Q: The target is the molybdopterin synthase sulfur carrier subunit from Actinomycetes: MSDAPAEPAGMQVTVRYFAAACAAAGAESETVVVPAGTTVAGLVDRLAVRGTRLATVLSRCSYLRGGIAVRDGATALRPGDTVDVLPPFAGG

The starting nanobody, numbered sequentially along the chain, is: QVQLVESGGGMVQPGGSLRLSCAASGFTFSTSLMSWVRRAPGKGPEWVSVINSAGDGASYADSVEGRFTISRDNAKNTLYLQMNSLKPEDTALYYCARMYIGSDGTKVYWGQGTQVTVSS

In silico complex, binder last:
Amino acid sequence: MSDAPAEPAGMQVTVRYFAAACAAAGAESETVVVPAGTTVAGLVDRLAVRGTRLATVLSRCSYLRGGIAVRDGATALRPGDTVDVLPPFAGG
Amino acid sequence: QVQLVESGGGMVQPGGSLRLSCAASGFTFSTSLMSWVRRAPGKGPEWVSVINSAGDGASYADSVEGRFTISRDNAKNTLYLQMNSLKPEDTALYYCARMYIGSDGTKVYWGQGTQVTVSS
Repeated sequence: MSDAPAEPAGMQVTVRYFAAACAAAGAESETVVVPAGTTVAGLVDRLAVRGTRLATVLSRCSYLRGGIAVRDGATALRPGDTVDVLPPFAGG
Repeated sequence: QVQLVESGGGMVQPGGSLRLSCAASGFTFSTSLMSWVRRAPGKGPEWVSVINSAGDGASYADSVEGRFTISRDNAKNTLYLQMNSLKPEDTALYYCARMYIGSDGTKVYWGQGTQVTVSS
């Protein structure tokens, strides 16, 4: 007998903003709901469209997923992942 | 290979209008955020507008808000920038841009740019 469980509308990921990214985003962290299968690049695109100031900073950032450097933006996100947004510290 | 080809630039008097186009290939255009970035003489790059993949959400720099409109045609893999009420300060090389996240962090792909010159 199957109850009618609600399917999640998407998955939750936590975004943490550092340095100039925090200033541009207006927050130190946030939870973002994205569709299943969303990649790191897909997440970053969703953030960038919020404003050109944030887009500018994101264009120079590197990213960690679960503390591990993202070397390919096509890396899929998993529910509960944390993505760190790391702008360059010098000359960036 | 990603290719972005800008066109539609030219010389126009203050108050005039231009429409820029960008033909895209080598990636899935319809799922990518796209941007217009300009570089004025002696200045670094300025993001003037970004548009989401669906084309129903966009943002603008304060300096162009209300004068420029970004749009896209996903069926034609083409990005547009309608520029109205142009000012001499809008003089710049305008680039169609796409972000890519690779092994060394984020890189930005650009085309060759199209020159916009606003002068009386």

A: All structures and binding effects here are predictions from computer-built interfaces, not measurements.

Q: What happens in the first round, with Leu33Trp and Val50Met in the binder?

A: Leu33 in CDR1 rests against the target's helical Asp45, Ala48 and Val49, and framework Val50 also meets Val49. Predicted affinity falls sharply, and no reliable pose emerges. The larger side chains may crowd the helix.

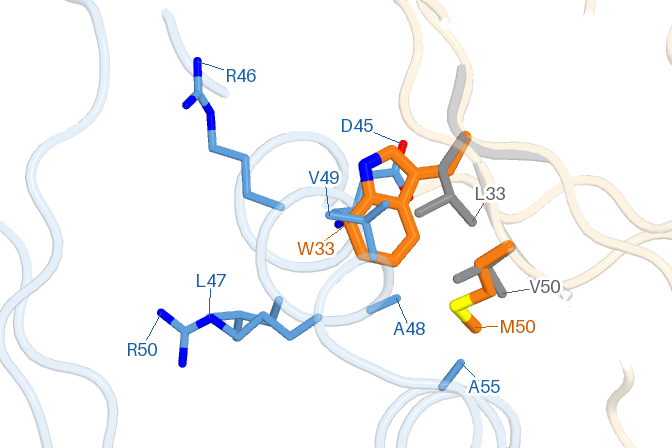
Leu33Trp and Val50Met are overlaid on the earlier pose near target Asp45 and Val49, with old side chains gray, new ones orange and target residues blue. The close-ups each come from a single predicted structure, whose polar contacts are dashed; some don't hold up in repeat predictions, and the text doesn't count them.

Q: What about Ser59Asp with Ile101Ser?

A: The binder's Ser59, in CDR2, hydrogen-bonds to the backbone of target Val49 and Arg50. Ile101 in CDR3 nestles among target Ala41, Val44, Tyr63 and Gly73. The pair scores far below the start, with no dependable placement. Serine probably gives up hydrophobic packing, while aspartate cannot donate a side-chain hydrogen bond.

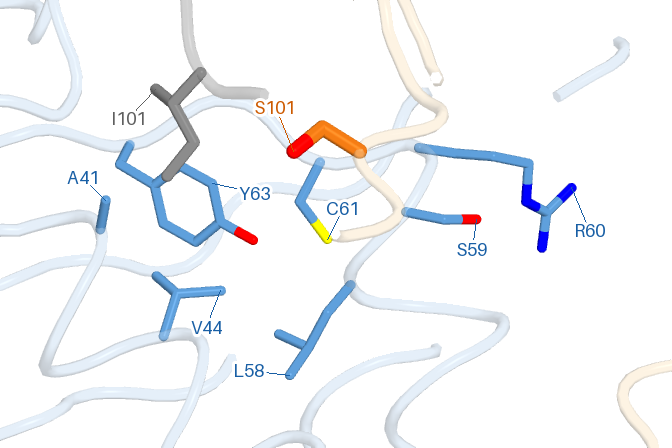
Ile101Ser is overlaid on the earlier pose near target Ala41, Val44 and Tyr63.

Q: And Asn52Tyr with Gly102Ser?

A: Asn52 in CDR2 contacts target Val49, and Gly102 in CDR3 grazes the target loop from Val70 to Asp72. This variant is predicted to bind much worse. Its pose is uncertain, but either position may lack room.

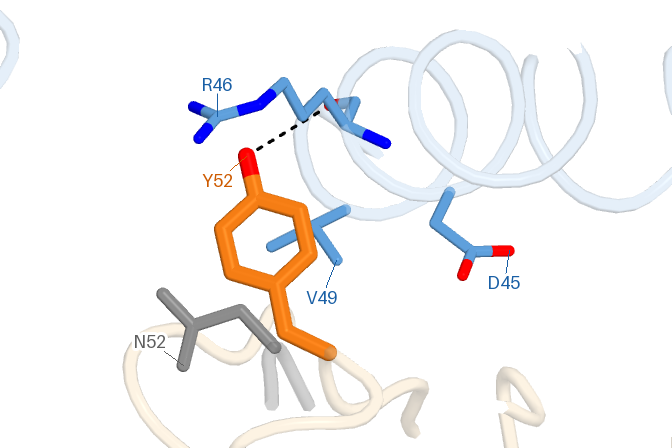
Asn52Tyr appears beside target Asp45, Arg46 and Val49.

Q: How do Ser32His and Thr106Phe fare?

A: Ser32 in CDR1 brushes target Asp45, while Thr106 in CDR3 touches target Ser59 and hydrogen-bonds to the Cys61 backbone. The result is far inferior by the score and has no settled pose. Phenylalanine removes a bonding hydroxyl and adds bulk, which could contribute.

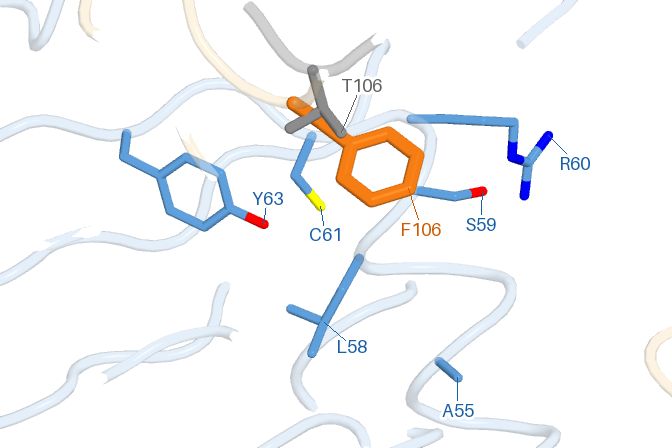
Thr106Phe is overlaid on the earlier pose near target Ser59 and Cys61.

Q: What do Ser32Ala and Ser103Glu do?

A: Ser32 has only its light contact, whereas Ser103 in CDR3 lies against target Arg71, their backbones hydrogen-bonded. The modelled interaction gets much weaker. No trustworthy pose results, and the original contacts do not explain the loss.

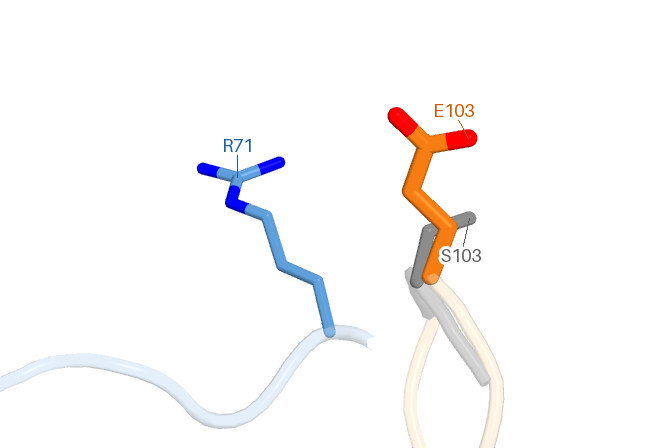
Ser103Glu is shown with target Arg71.

Q: What about Met99Trp and Tyr100Arg in CDR3?

A: Met99 leans on target Ser59, and Tyr100 has no consistent target contact. Predicted affinity falls steeply, leaving the placement unresolved. Tryptophan may be too large, or the substitutions may reshape the binder's loop.

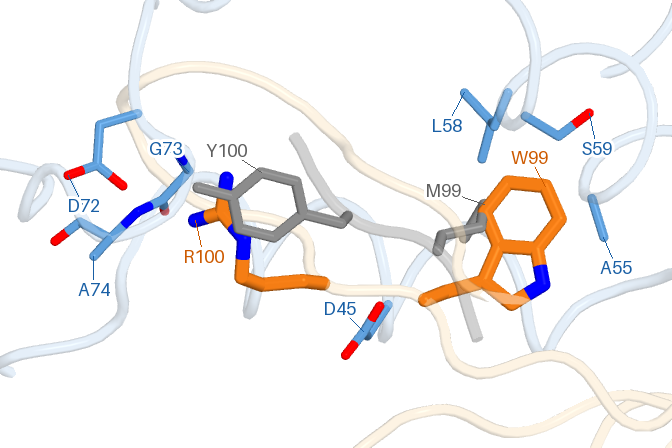
Met99Trp and Tyr100Arg are overlaid on the earlier pose near target Leu58, Ser59 and Asp72.

Q: And Ile101Val alone?

A: Besides its side-chain packing, Ile101 shares a backbone hydrogen bond with target Gly73. Valine scores far below it and yields no reliable pose. Only one carbon is removed, suggesting that this patch needs isoleucine's reach.

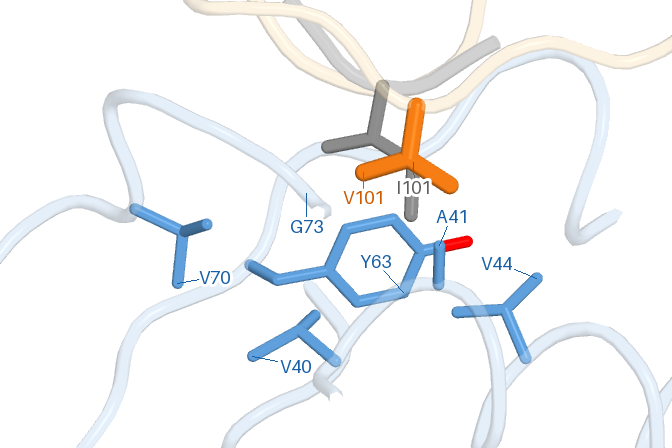
Ile101Val is shown among target Val40, Val44, Tyr63 and Gly73.

Q: What comes of Ala58Thr with Met99Phe?

A: Ala58 in CDR2 skims target Val49, and Met99 meets target Ser59. The design is predicted to bind far worse, with no clear placement. A rigid ring may fit less well than flexible methionine, though threonine could also be responsible.

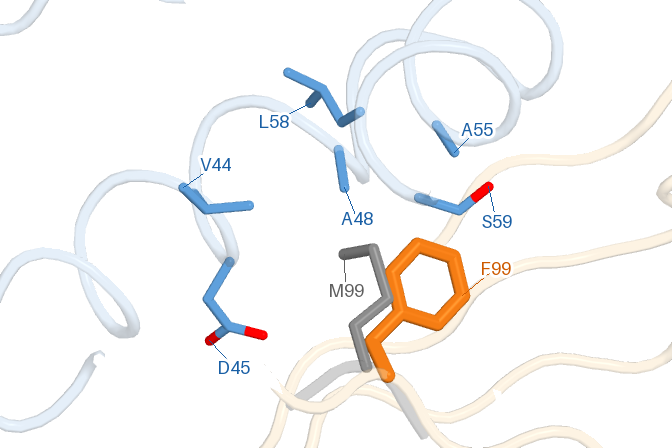
Met99Phe appears near target Ala55, Leu58 and Ser59.

Q: And Met99Tyr with Ile101Thr?

A: These replace the side chains facing target Ser59 and the patch around Val44. The modelled interaction gets far weaker, and the pose is uncertain. Threonine is shorter and more polar than isoleucine, and tyrosine brings another ring to position 99, so both are plausible causes.

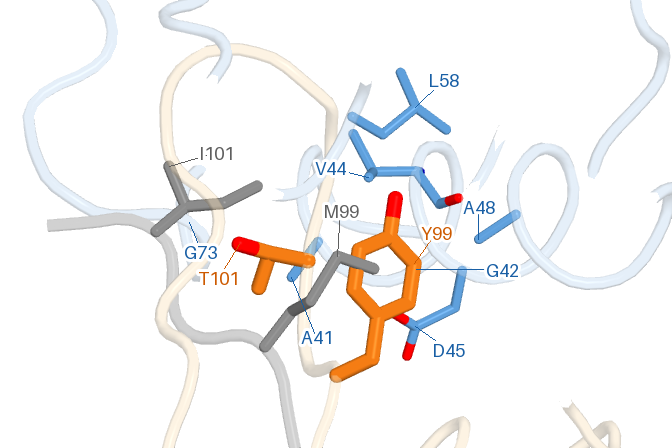
Met99Tyr and Ile101Thr are overlaid on the earlier pose near target Ala41, Val44 and Leu58.

Q: How about Ala58Tyr with Ser59Arg?

A: Both original residues sit by target Val49, and the serine also touches target Gly51. This pair is far inferior by the score and cannot be placed reliably. Large side chains may not fit so near the target's backbone.

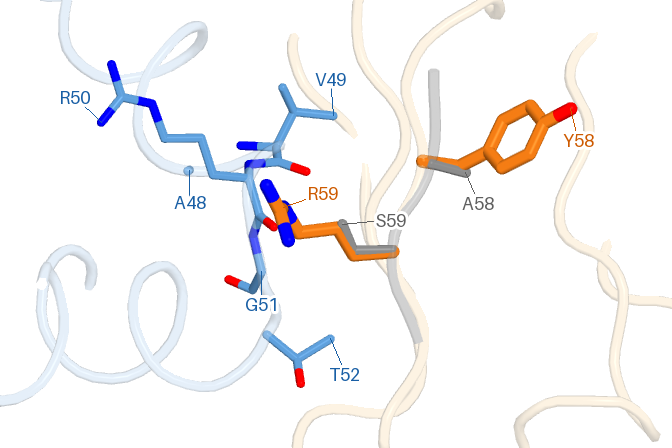
Ala58Tyr and Ser59Arg are overlaid on the earlier pose near target Val49, Arg50 and Gly51.

Q: What does Leu33Ala do?

A: Leu33 touches target Asp45, Ala48 and Val49, and its backbone hydrogen-bonds to Asp45. Predicted affinity rises over the start, making this the best design so far. Alanine keeps the Asp45 contacts but loses the others, and binder Ser59 loses its bond to target Arg50. Fewer contacts do not explain a gain, though a smaller side chain may ease crowding against the helix.

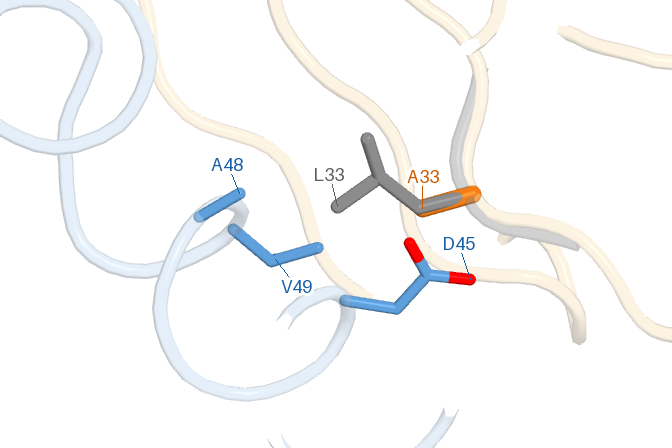
Leu33Ala is shown against target Asp45, Ala48 and Val49.

Q: With Ala33 kept, what about Asn52Ser and Ser103Glu?

A: Asn52 touches target Val49, and Ser103 has its backbone bond to target Arg71. The pair scores above the best design so far, and both substitutions carry forward. Those contacts persist, so the reason is unclear, although glutamate may complement arginine's charge. Its earlier loss alongside Ser32Ala suggests that the accompanying changes matter.

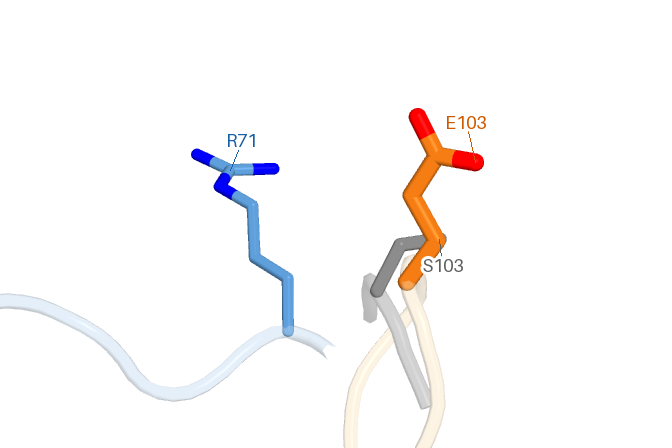
Ser103Glu appears beside target Arg71.

Q: From there, what do Gly102Pro and Glu103Phe do?

A: Gly102 lightly touches the target loop where Glu103 bonds to Arg71. Predicted affinity falls a long way, with no dependable pose. Proline could distort the binder's backbone, and phenylalanine removes a potentially useful charge.

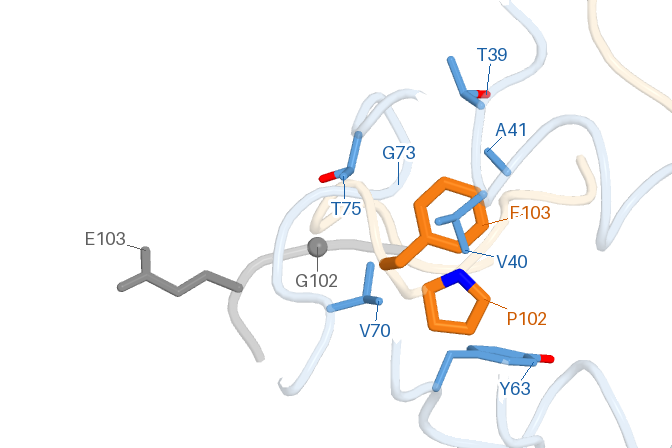
Gly102Pro and Glu103Phe are overlaid on the earlier pose near target Tyr63, Val70 and Gly73.

Q: And Ser59His with Thr106Ser?

A: Binder Ser59 and Thr106 hydrogen-bond to the target backbone at Val49 and Cys61, respectively. The variant scores far below the best design so far, and its placement is unresolved. Histidine may be too bulky to take over serine's bond.

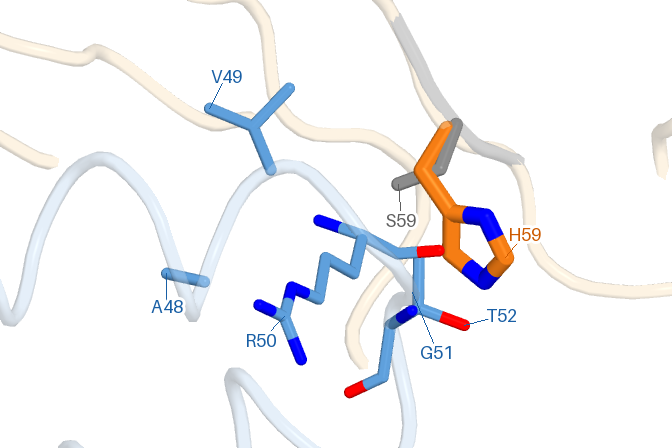
Ser59His is overlaid on the earlier pose near target Val49 and Gly51.

Q: What about Gly57Ala with Thr106Ser?

A: Gly57 in CDR2 grazes target Val49, and Thr106 meets target Ser59 and Cys61. This design is predicted to bind better and becomes the best design so far. Ala57 still only grazes Val49, while Ser106 hydrogen-bonds to target Tyr63 and the backbones of Leu58 and Cys61. Binder Ile101 also gains contact with target Val40, and Glu103 settles against Arg71.

Dropping threonine's methyl group may let the hydroxyl sit more favorably, although neither substitution is isolated. The result also makes histidine the likelier cause of the previous round's loss.

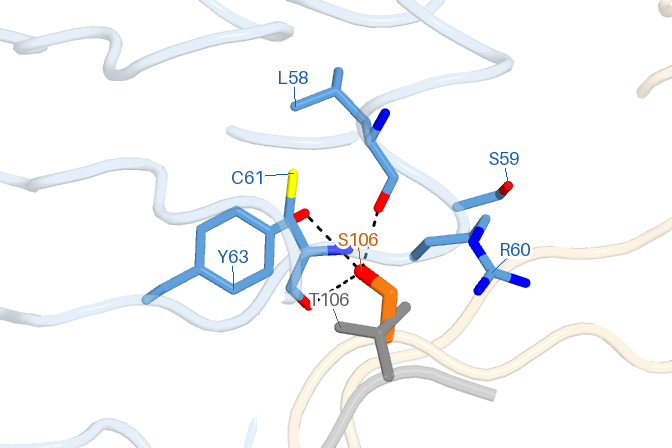
Thr106Ser is shown with target Leu58, Cys61 and Tyr63.

Q: How do Ile101Phe and Val108Ser fare on that design?

A: Ile101 contacts target Val40, Ala41, Val44, Tyr63 and Gly73, while Val108 in CDR3 brushes target Ser59. The modelled interaction gets much weaker. Phenylalanine reaches target Val70 but loses Val44 and the backbone bond to Gly73, and Ser108 remains peripheral. Binder Glu103 stops packing against Arg71, though binder Ser59 regains its bond to Arg50. The ring probably displaces CDR3.

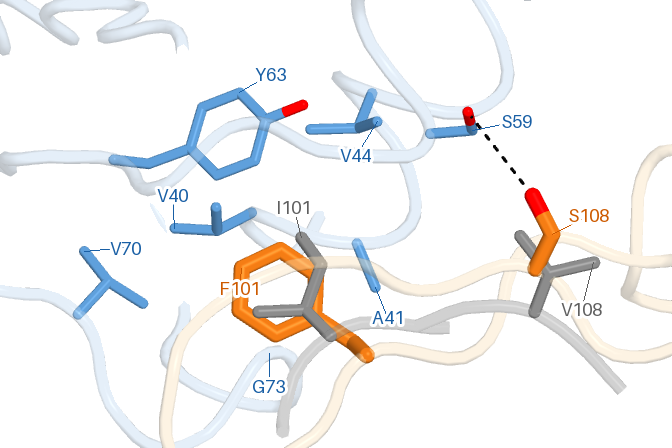
Ile101Phe and Val108Ser appear with target Val44, Ser59, Tyr63 and Gly73.

Q: Which design is best overall?

A: The one carrying Leu33Ala, Asn52Ser, Gly57Ala, Ser103Glu and Thr106Ser is far superior to the start by the score. Its interface is confidently predicted and includes a salt bridge from Glu103 to target Arg71. Its sequence is: QVQLVESGGGMVQPGGSLRLSCAASGFTFSTSAMSWVRRAPGKGPEWVSVISSAGDAASYADSVEGRFTISRDNAKNTLYLQMNSLKPEDTALYYCARMYIGEDGSKVYWGQGTQVTVSS

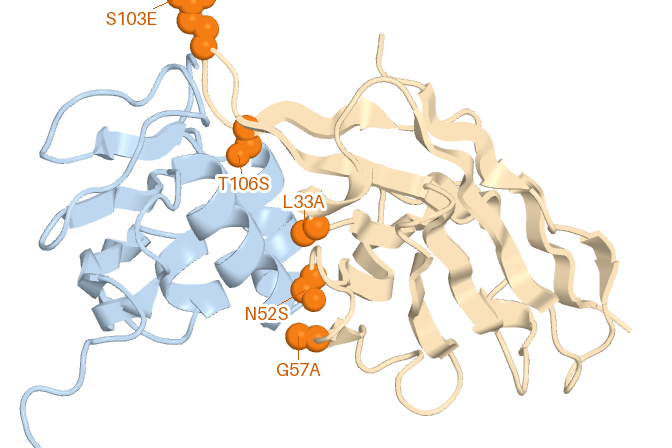
The whole complex shows the target in pale blue and the binder in pale orange, with substituted side chains as orange spheres.

Q: What does this target want from a binder?

A: The predictions favor a closely fitted CDR3. Isoleucine at 101 suits the target's hydrophobic patch around Val44 and Tyr63, and a small hydroxyl side chain at 106 suits the backbone near Cys61. Glutamate at 103 can pair with target Arg71. Along the target helix bearing Asp45 and Val49, they favor compact binder residues: Ala33, Ser52 and Ser59. Binder Trp47, Val50 and Met99 supply further packing.

They disfavor shortening Ile101, and every design with an aromatic residue at 99 or 101, a replacement for Gly102, or added bulk at 33, 52, 59 or 106 scores far lower. Only Leu33Ala and Ile101Val are assessed alone, so the other preferences are inferred from paired substitutions.